# Residue replacements in a minibinder against a RelE/ParE family toxin

The target is a type II toxin-antitoxin system RelE/ParE family toxin from Alcaligenaceae.

Target sequence: MLAVVWTDEALLDVQRLILFQLAHNGAEAVQDTAMGLFNFADGLPFNPRIWRQLKQFDGDVRRGLWSRYEIRYEIDDDTDELRVLRVFAQRENRST

Starting binder sequence: MSREEKIEKIAERLFKFARENPLTSEEAKFFFTLLSNADNEEVEEILEEFIEELEEAGGDSKRRKEVLERKMKEFKEVLKR

Every structure and binding effect described here is predicted by computation, not measured.

## Trial 1: A18L

Q: What does A18L, in the binder's first helix, do?

A: It ranks far worse than the parent, meaning the best design so far. A18 rests against target D8, whereas the leucine variant has no reliable predicted placement. The spot probably lacks room for a larger side chain.

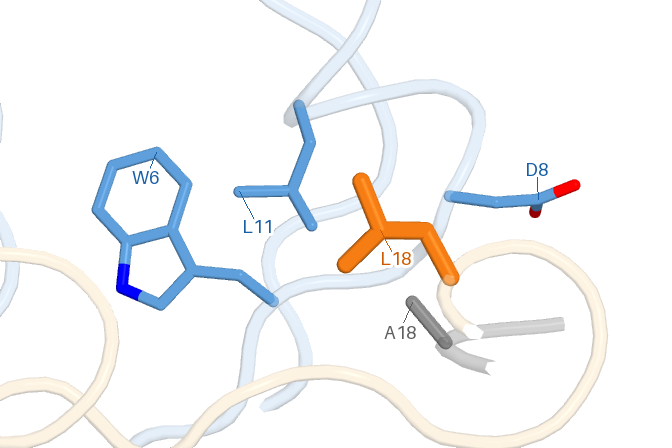
A18L overlaid on the parent's pose, with the old side chain gray, the new one orange and target W6, D8 and L11 blue. Here and below, any dashes link polar atoms that lie close in one sampled model; a bond that most other predictions lack is treated as absent in the text.

## Trial 2: P22N

Q: How does P22N, in the loop between the binder's first two helices, fare?

A: The modelled interaction gets weaker. P22 touches target V5, while asparagine reaches target W6 and T7 as well. The wider contact does not explain the loss, but proline's rigid ring may help shape the loop.

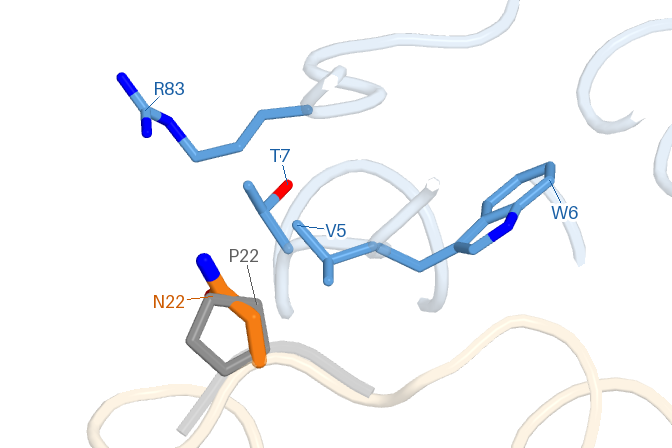
P22N beside target V5, W6, T7 and R83.

## Trial 3: S25K and K29N

Q: What follows from pairing S25K with K29N in the binder's second helix?

A: The design is far less likely to bind, by the model. In the parent, S25 hydrogen-bonds to target W6 and D42. Binder K29 lies against target M35 and F38, hydrogen-bonds to N39 and forms a salt bridge with D42. The variant cannot be placed confidently, and either replacement could have disrupted this polar network.

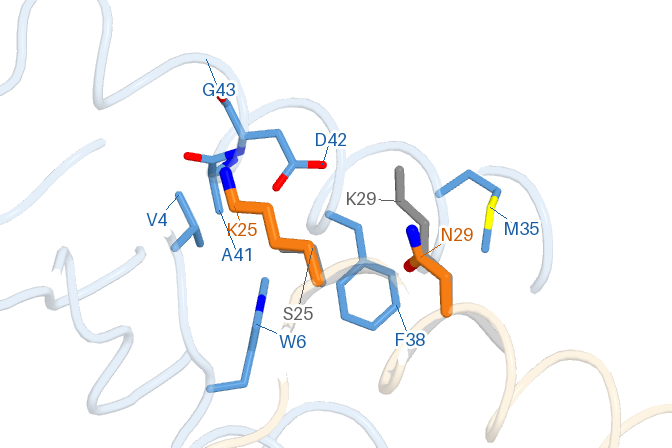
S25K and K29N overlaid on the parent's pose near target W6, M35, F38 and D42.

## Trial 4: A18Q

Q: How does the polar replacement A18Q compare with the parent?

A: It is expected to be a much weaker binder. Alanine's contact with target D8 gives way to an uncertain complex. Glutamine and leucine differ in polarity but fare alike, which points to size as the problem.

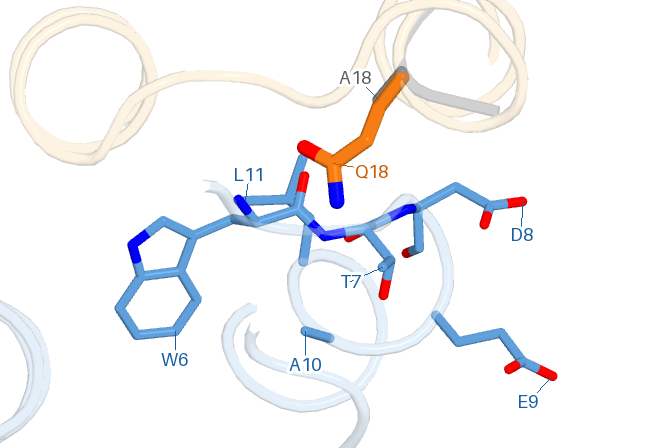
A18Q overlaid on the parent's pose near target W6, D8 and L11.

## Trial 5: P22V

Q: What happens with P22V in the binder's loop?

A: The design ranks far worse. Proline sits against target V5, but valine yields no dependable binding arrangement. A small nonpolar side chain is apparently not enough without proline's backbone constraint.

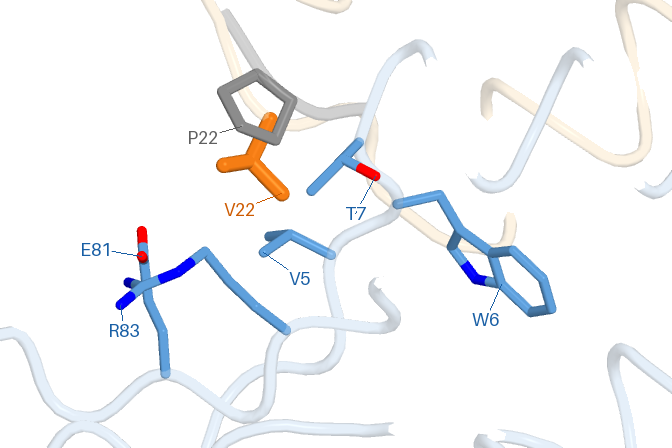
P22V overlaid on the parent's pose near target V5, W6 and T7.

## Trial 6: L23F and K29A

Q: What comes of L23F in the binder's loop, together with K29A?

A: By the model, binding becomes much less likely. Binder L23 normally touches target L11 and shares a backbone hydrogen bond with target W6. Phenylalanine adds bulk there, while alanine cannot make lysine's bonds to target N39 and D42. No convincing complex emerges, and the two effects cannot be separated.

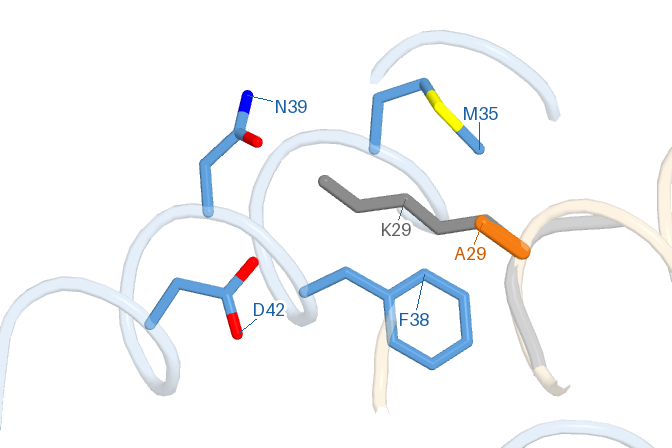
K29A overlaid on the parent's pose near target M35, F38, N39 and D42.

## Trial 7: S36L

Q: What does S36L, in the binder's second helix, do?

A: The modelled interaction gets stronger, and S36L is carried forward. Serine has no consistent partner, whereas leucine reaches target V30. The longer, nonpolar side chain probably extends the hydrophobic interface.

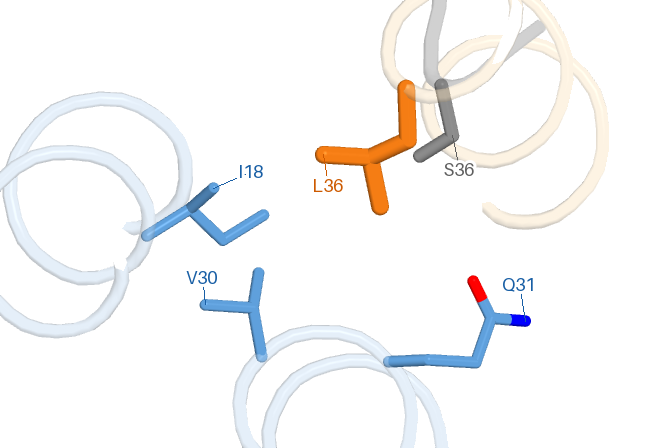
S36L beside target I18, V30 and Q31.

## Trial 8: P22K

Q: How does the charged loop replacement P22K fare?

A: It ranks far worse than the parent. Lysine keeps the contact with target V5 and adds T7 and R83. Elsewhere, binder I7 and E8 meet target L19, and binder L36 meets target Q31. These gains do not account for the result. Losing proline's rigidity remains a plausible cause, perhaps compounded by placing a positive charge near target R83.

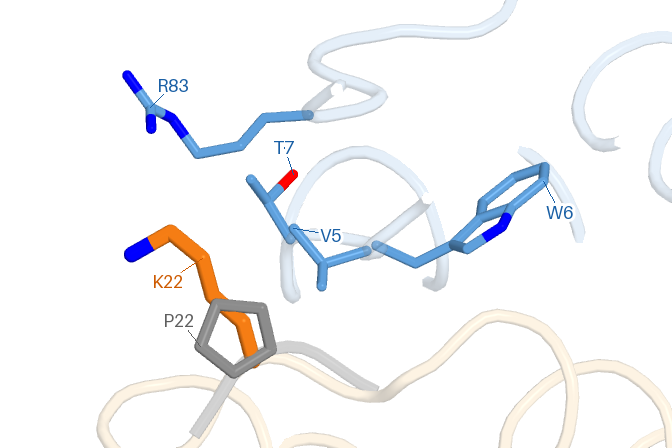
P22K beside target V5, W6, T7 and R83.

## Trial 9: S25L

Q: What is the effect of S25L, early in the binder's second helix?

A: A much weaker binder is expected. Leucine lacks the hydroxyl that suits serine to hydrogen bonding with target W6 and D42, and the variant's position on the target is unresolved. This site seems to need a small polar residue.

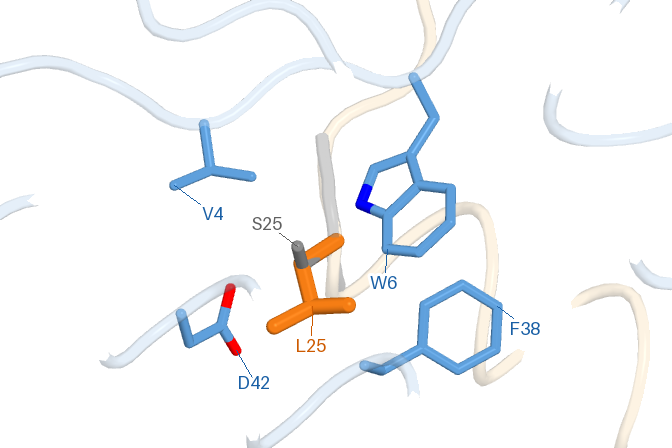
S25L overlaid on the parent's pose near target V4, W6, F38 and D42.

## Trial 10: R19D and F32P

Q: What happens with R19D in the binder's first helix and F32P in its second?

A: The pair ranks far worse, with no trustworthy complex predicted. R19 forms a salt bridge with target D8, which aspartate would tend to repel. F32 nestles among target L11, V14, Q15, I18 and F38, and proline removes its aromatic ring and may distort the helix. Either replacement could be responsible.

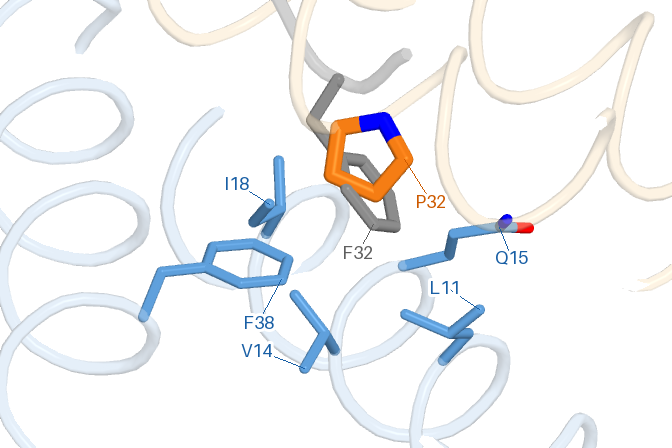
F32P with target L11, V14, Q15, I18 and F38.

## Trial 11: L23F

Q: What does L23F do on its own?

A: The modelled interaction weakens. Phenylalanine retains leucine's backbone bond to target W6 and its contact with target L11, and binder L36 gains target Q31. The contacts give no clear cause, though the ring may fit less comfortably. The larger loss in trial 6 hints that K29A also had a cost, although the parents differ.

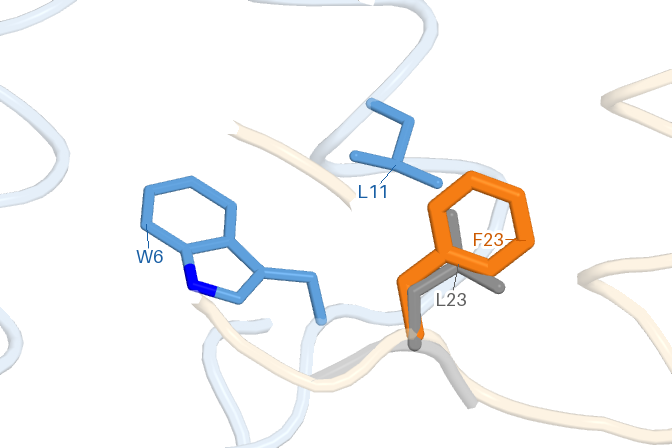
L23F beside target W6 and L11.

## Trial 12: E8Q and K29R

Q: How do E8Q in the binder's first helix and K29R in its second fare together?

A: The design is more likely to bind, by the model, and both replacements are kept. Binder E8 has no lasting contact, but Q8 hydrogen-bonds to target Q15. In this parent, K29 touches target F38 and pairs with D42. Arginine does both and adds hydrogen bonds to target N39 and the F38 backbone, as its broad charged tip allows. Neither replacement can be credited alone.

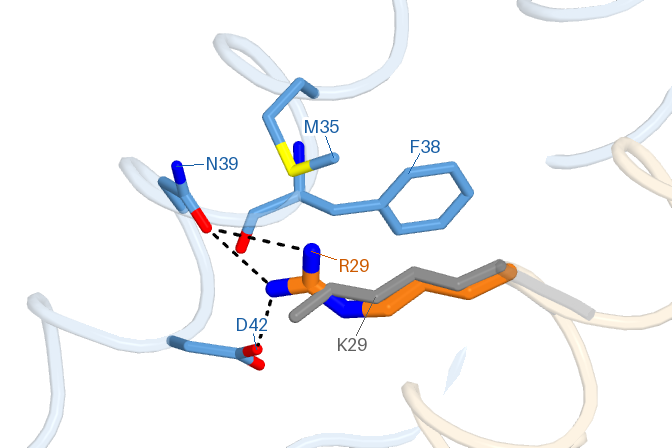
K29R beside target M35, F38, N39 and D42.

## Trial 13: F15L and L23Q

Q: What follows from F15L in the binder's first helix, combined with L23Q?

A: The design ranks far worse. F15 covers target L11, L12 and Q15, and binder L23 also leans on L11, but the variant finds no clear placement. A smaller side chain at 15, a polar one at 23, or both may leave this nonpolar patch poorly covered.

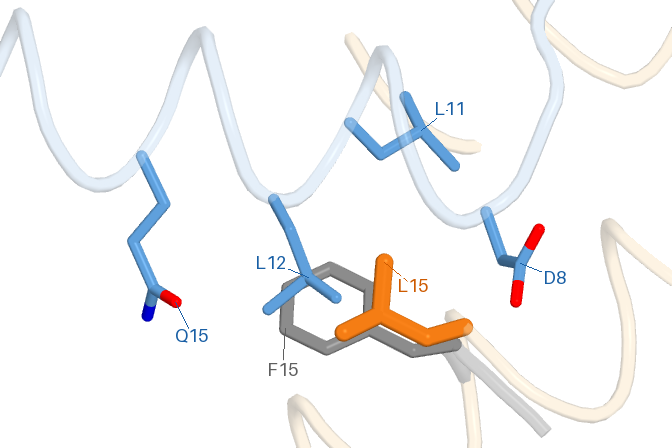
F15L overlaid on the parent's pose near target D8, L11, L12 and Q15.

## Trial 14: L35Y

Q: What is the effect of L35Y in the binder's second helix?

A: This is expected to be a stronger binder, and it becomes the parent. Leucine only grazes target Q15. Tyrosine hydrogen-bonds to it and lies along target Q15, I18 and L19, while binder L36 gains a contact with I18. A ring tipped with a hydroxyl seems well matched to this partly polar, partly hydrophobic helix face.

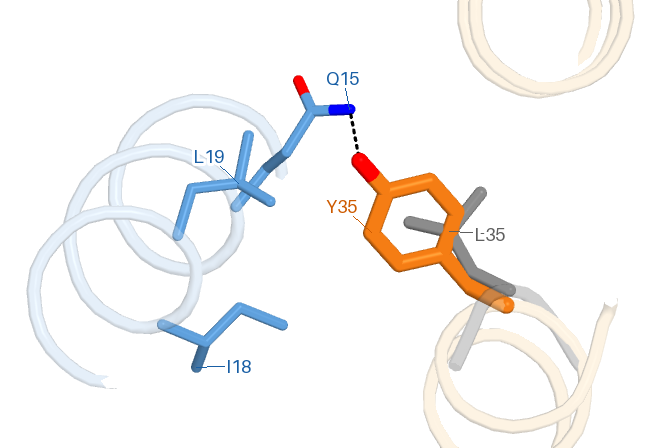
L35Y beside target Q15, I18 and L19.

## Trial 15: F15Y

Q: What happens when F15Y adds a hydroxyl to the binder's first helix?

A: The ranking is about the same, so the parent stays. Tyrosine preserves the contacts with target L11, L12 and Q15 and adds a hydrogen bond to Q15. That bond may only repay the cost of taking the hydroxyl out of water.

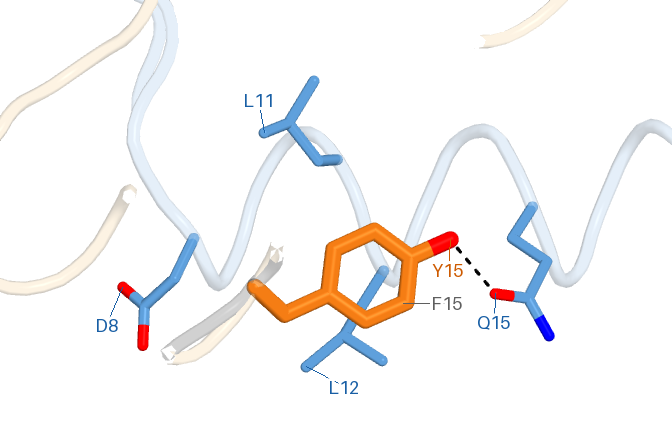
F15Y beside target D8, L11, L12 and Q15.

## Trial 16: L23D

Q: How does the acidic loop replacement L23D fare?

A: The model finds binding far less likely. Leucine holds target W6 through its backbone and touches target L11, whereas aspartate leaves the complex ill-defined. A charge is probably costly beside these hydrophobic residues.

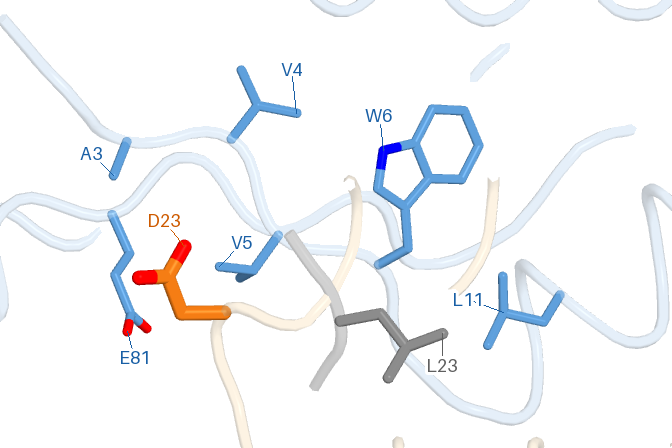
L23D overlaid on the parent's pose near target V5, W6 and L11.

## Trial 17: R19K

Q: What does R19K, in the binder's first helix, do?

A: The modelled interaction is essentially unchanged, and the parent is retained. Lysine still touches target D8 but lacks arginine's salt bridge, suggesting that the bridge is dispensable while the positive charge remains.

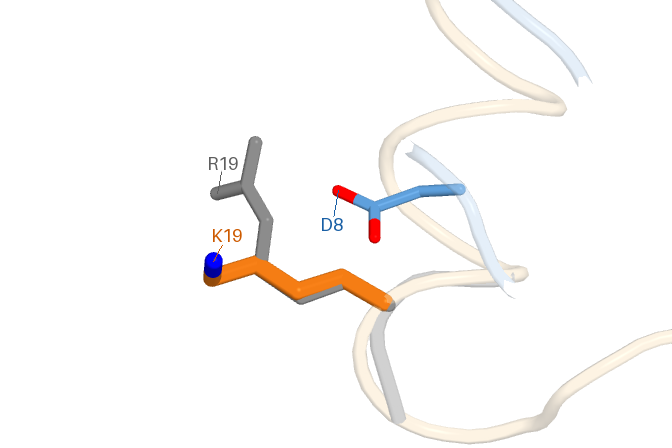
R19K beside target D8.

## Trial 18: R19K and R29Q

Q: What comes of combining R19K with R29Q?

A: The design ranks about level with the parent and is not adopted. K19 again touches target D8 without a salt bridge. Binder Q29 stays against target F38 but loses arginine's bonds to N39, D42 and the F38 backbone. Since R19K alone changes little, those bonds appear to matter little in this parent.

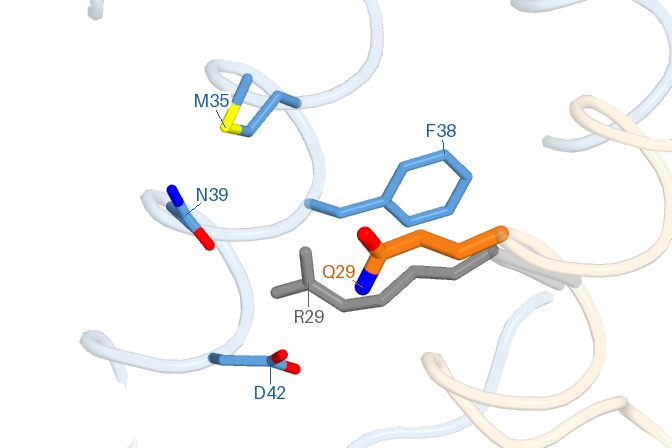
R29Q beside target M35, F38, N39 and D42.

## The design with E8Q, K29R, L35Y and S36L

The best design overall carries these four replacements. It ranks far better than the start, and its interface is predicted with confidence.

Final binder sequence: MSREEKIQKIAERLFKFARENPLTSEEARFFFTLYLNADNEEVEEILEEFIEELEEAGGDSKRRKEVLERKMKEFKEVLKR

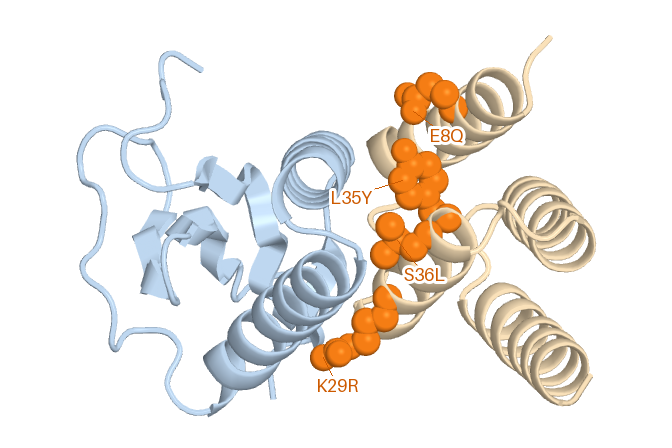
The final complex, with the target pale blue, the binder pale orange and the E8Q, K29R, L35Y and S36L side chains as orange spheres.

## What this target wants from a binder

The predictions favor hydrophobic coverage of target L11, L12, V14, I18, L19, V30 and F38. The binder supplies it with phenylalanine or tyrosine at 15, leucine at 23 and 36, phenylalanine at 32 and tyrosine at 35, while its A28 sits against target W6 and F38. Binder Y35 and Q8 also hydrogen-bond to target Q15.

Near the target's strand and D8, the predictions favor a precise fit from the binder: tiny A18, rigid P22, L23 with its backbone bond to target W6, and small, polar S25. Binder positions 19 and 29 appear more tolerant, accepting arginine or lysine at 19 and arginine or glutamine at 29.

The model disfavors bulk at binder positions 18 and 25, loss of proline at 22, and an aromatic or acidic residue at 23. F15L, R19D, L23Q, K29A, K29N and F32P also warrant caution, though each appears only alongside another replacement. Extra contacts alone do not ensure a stronger predicted interaction.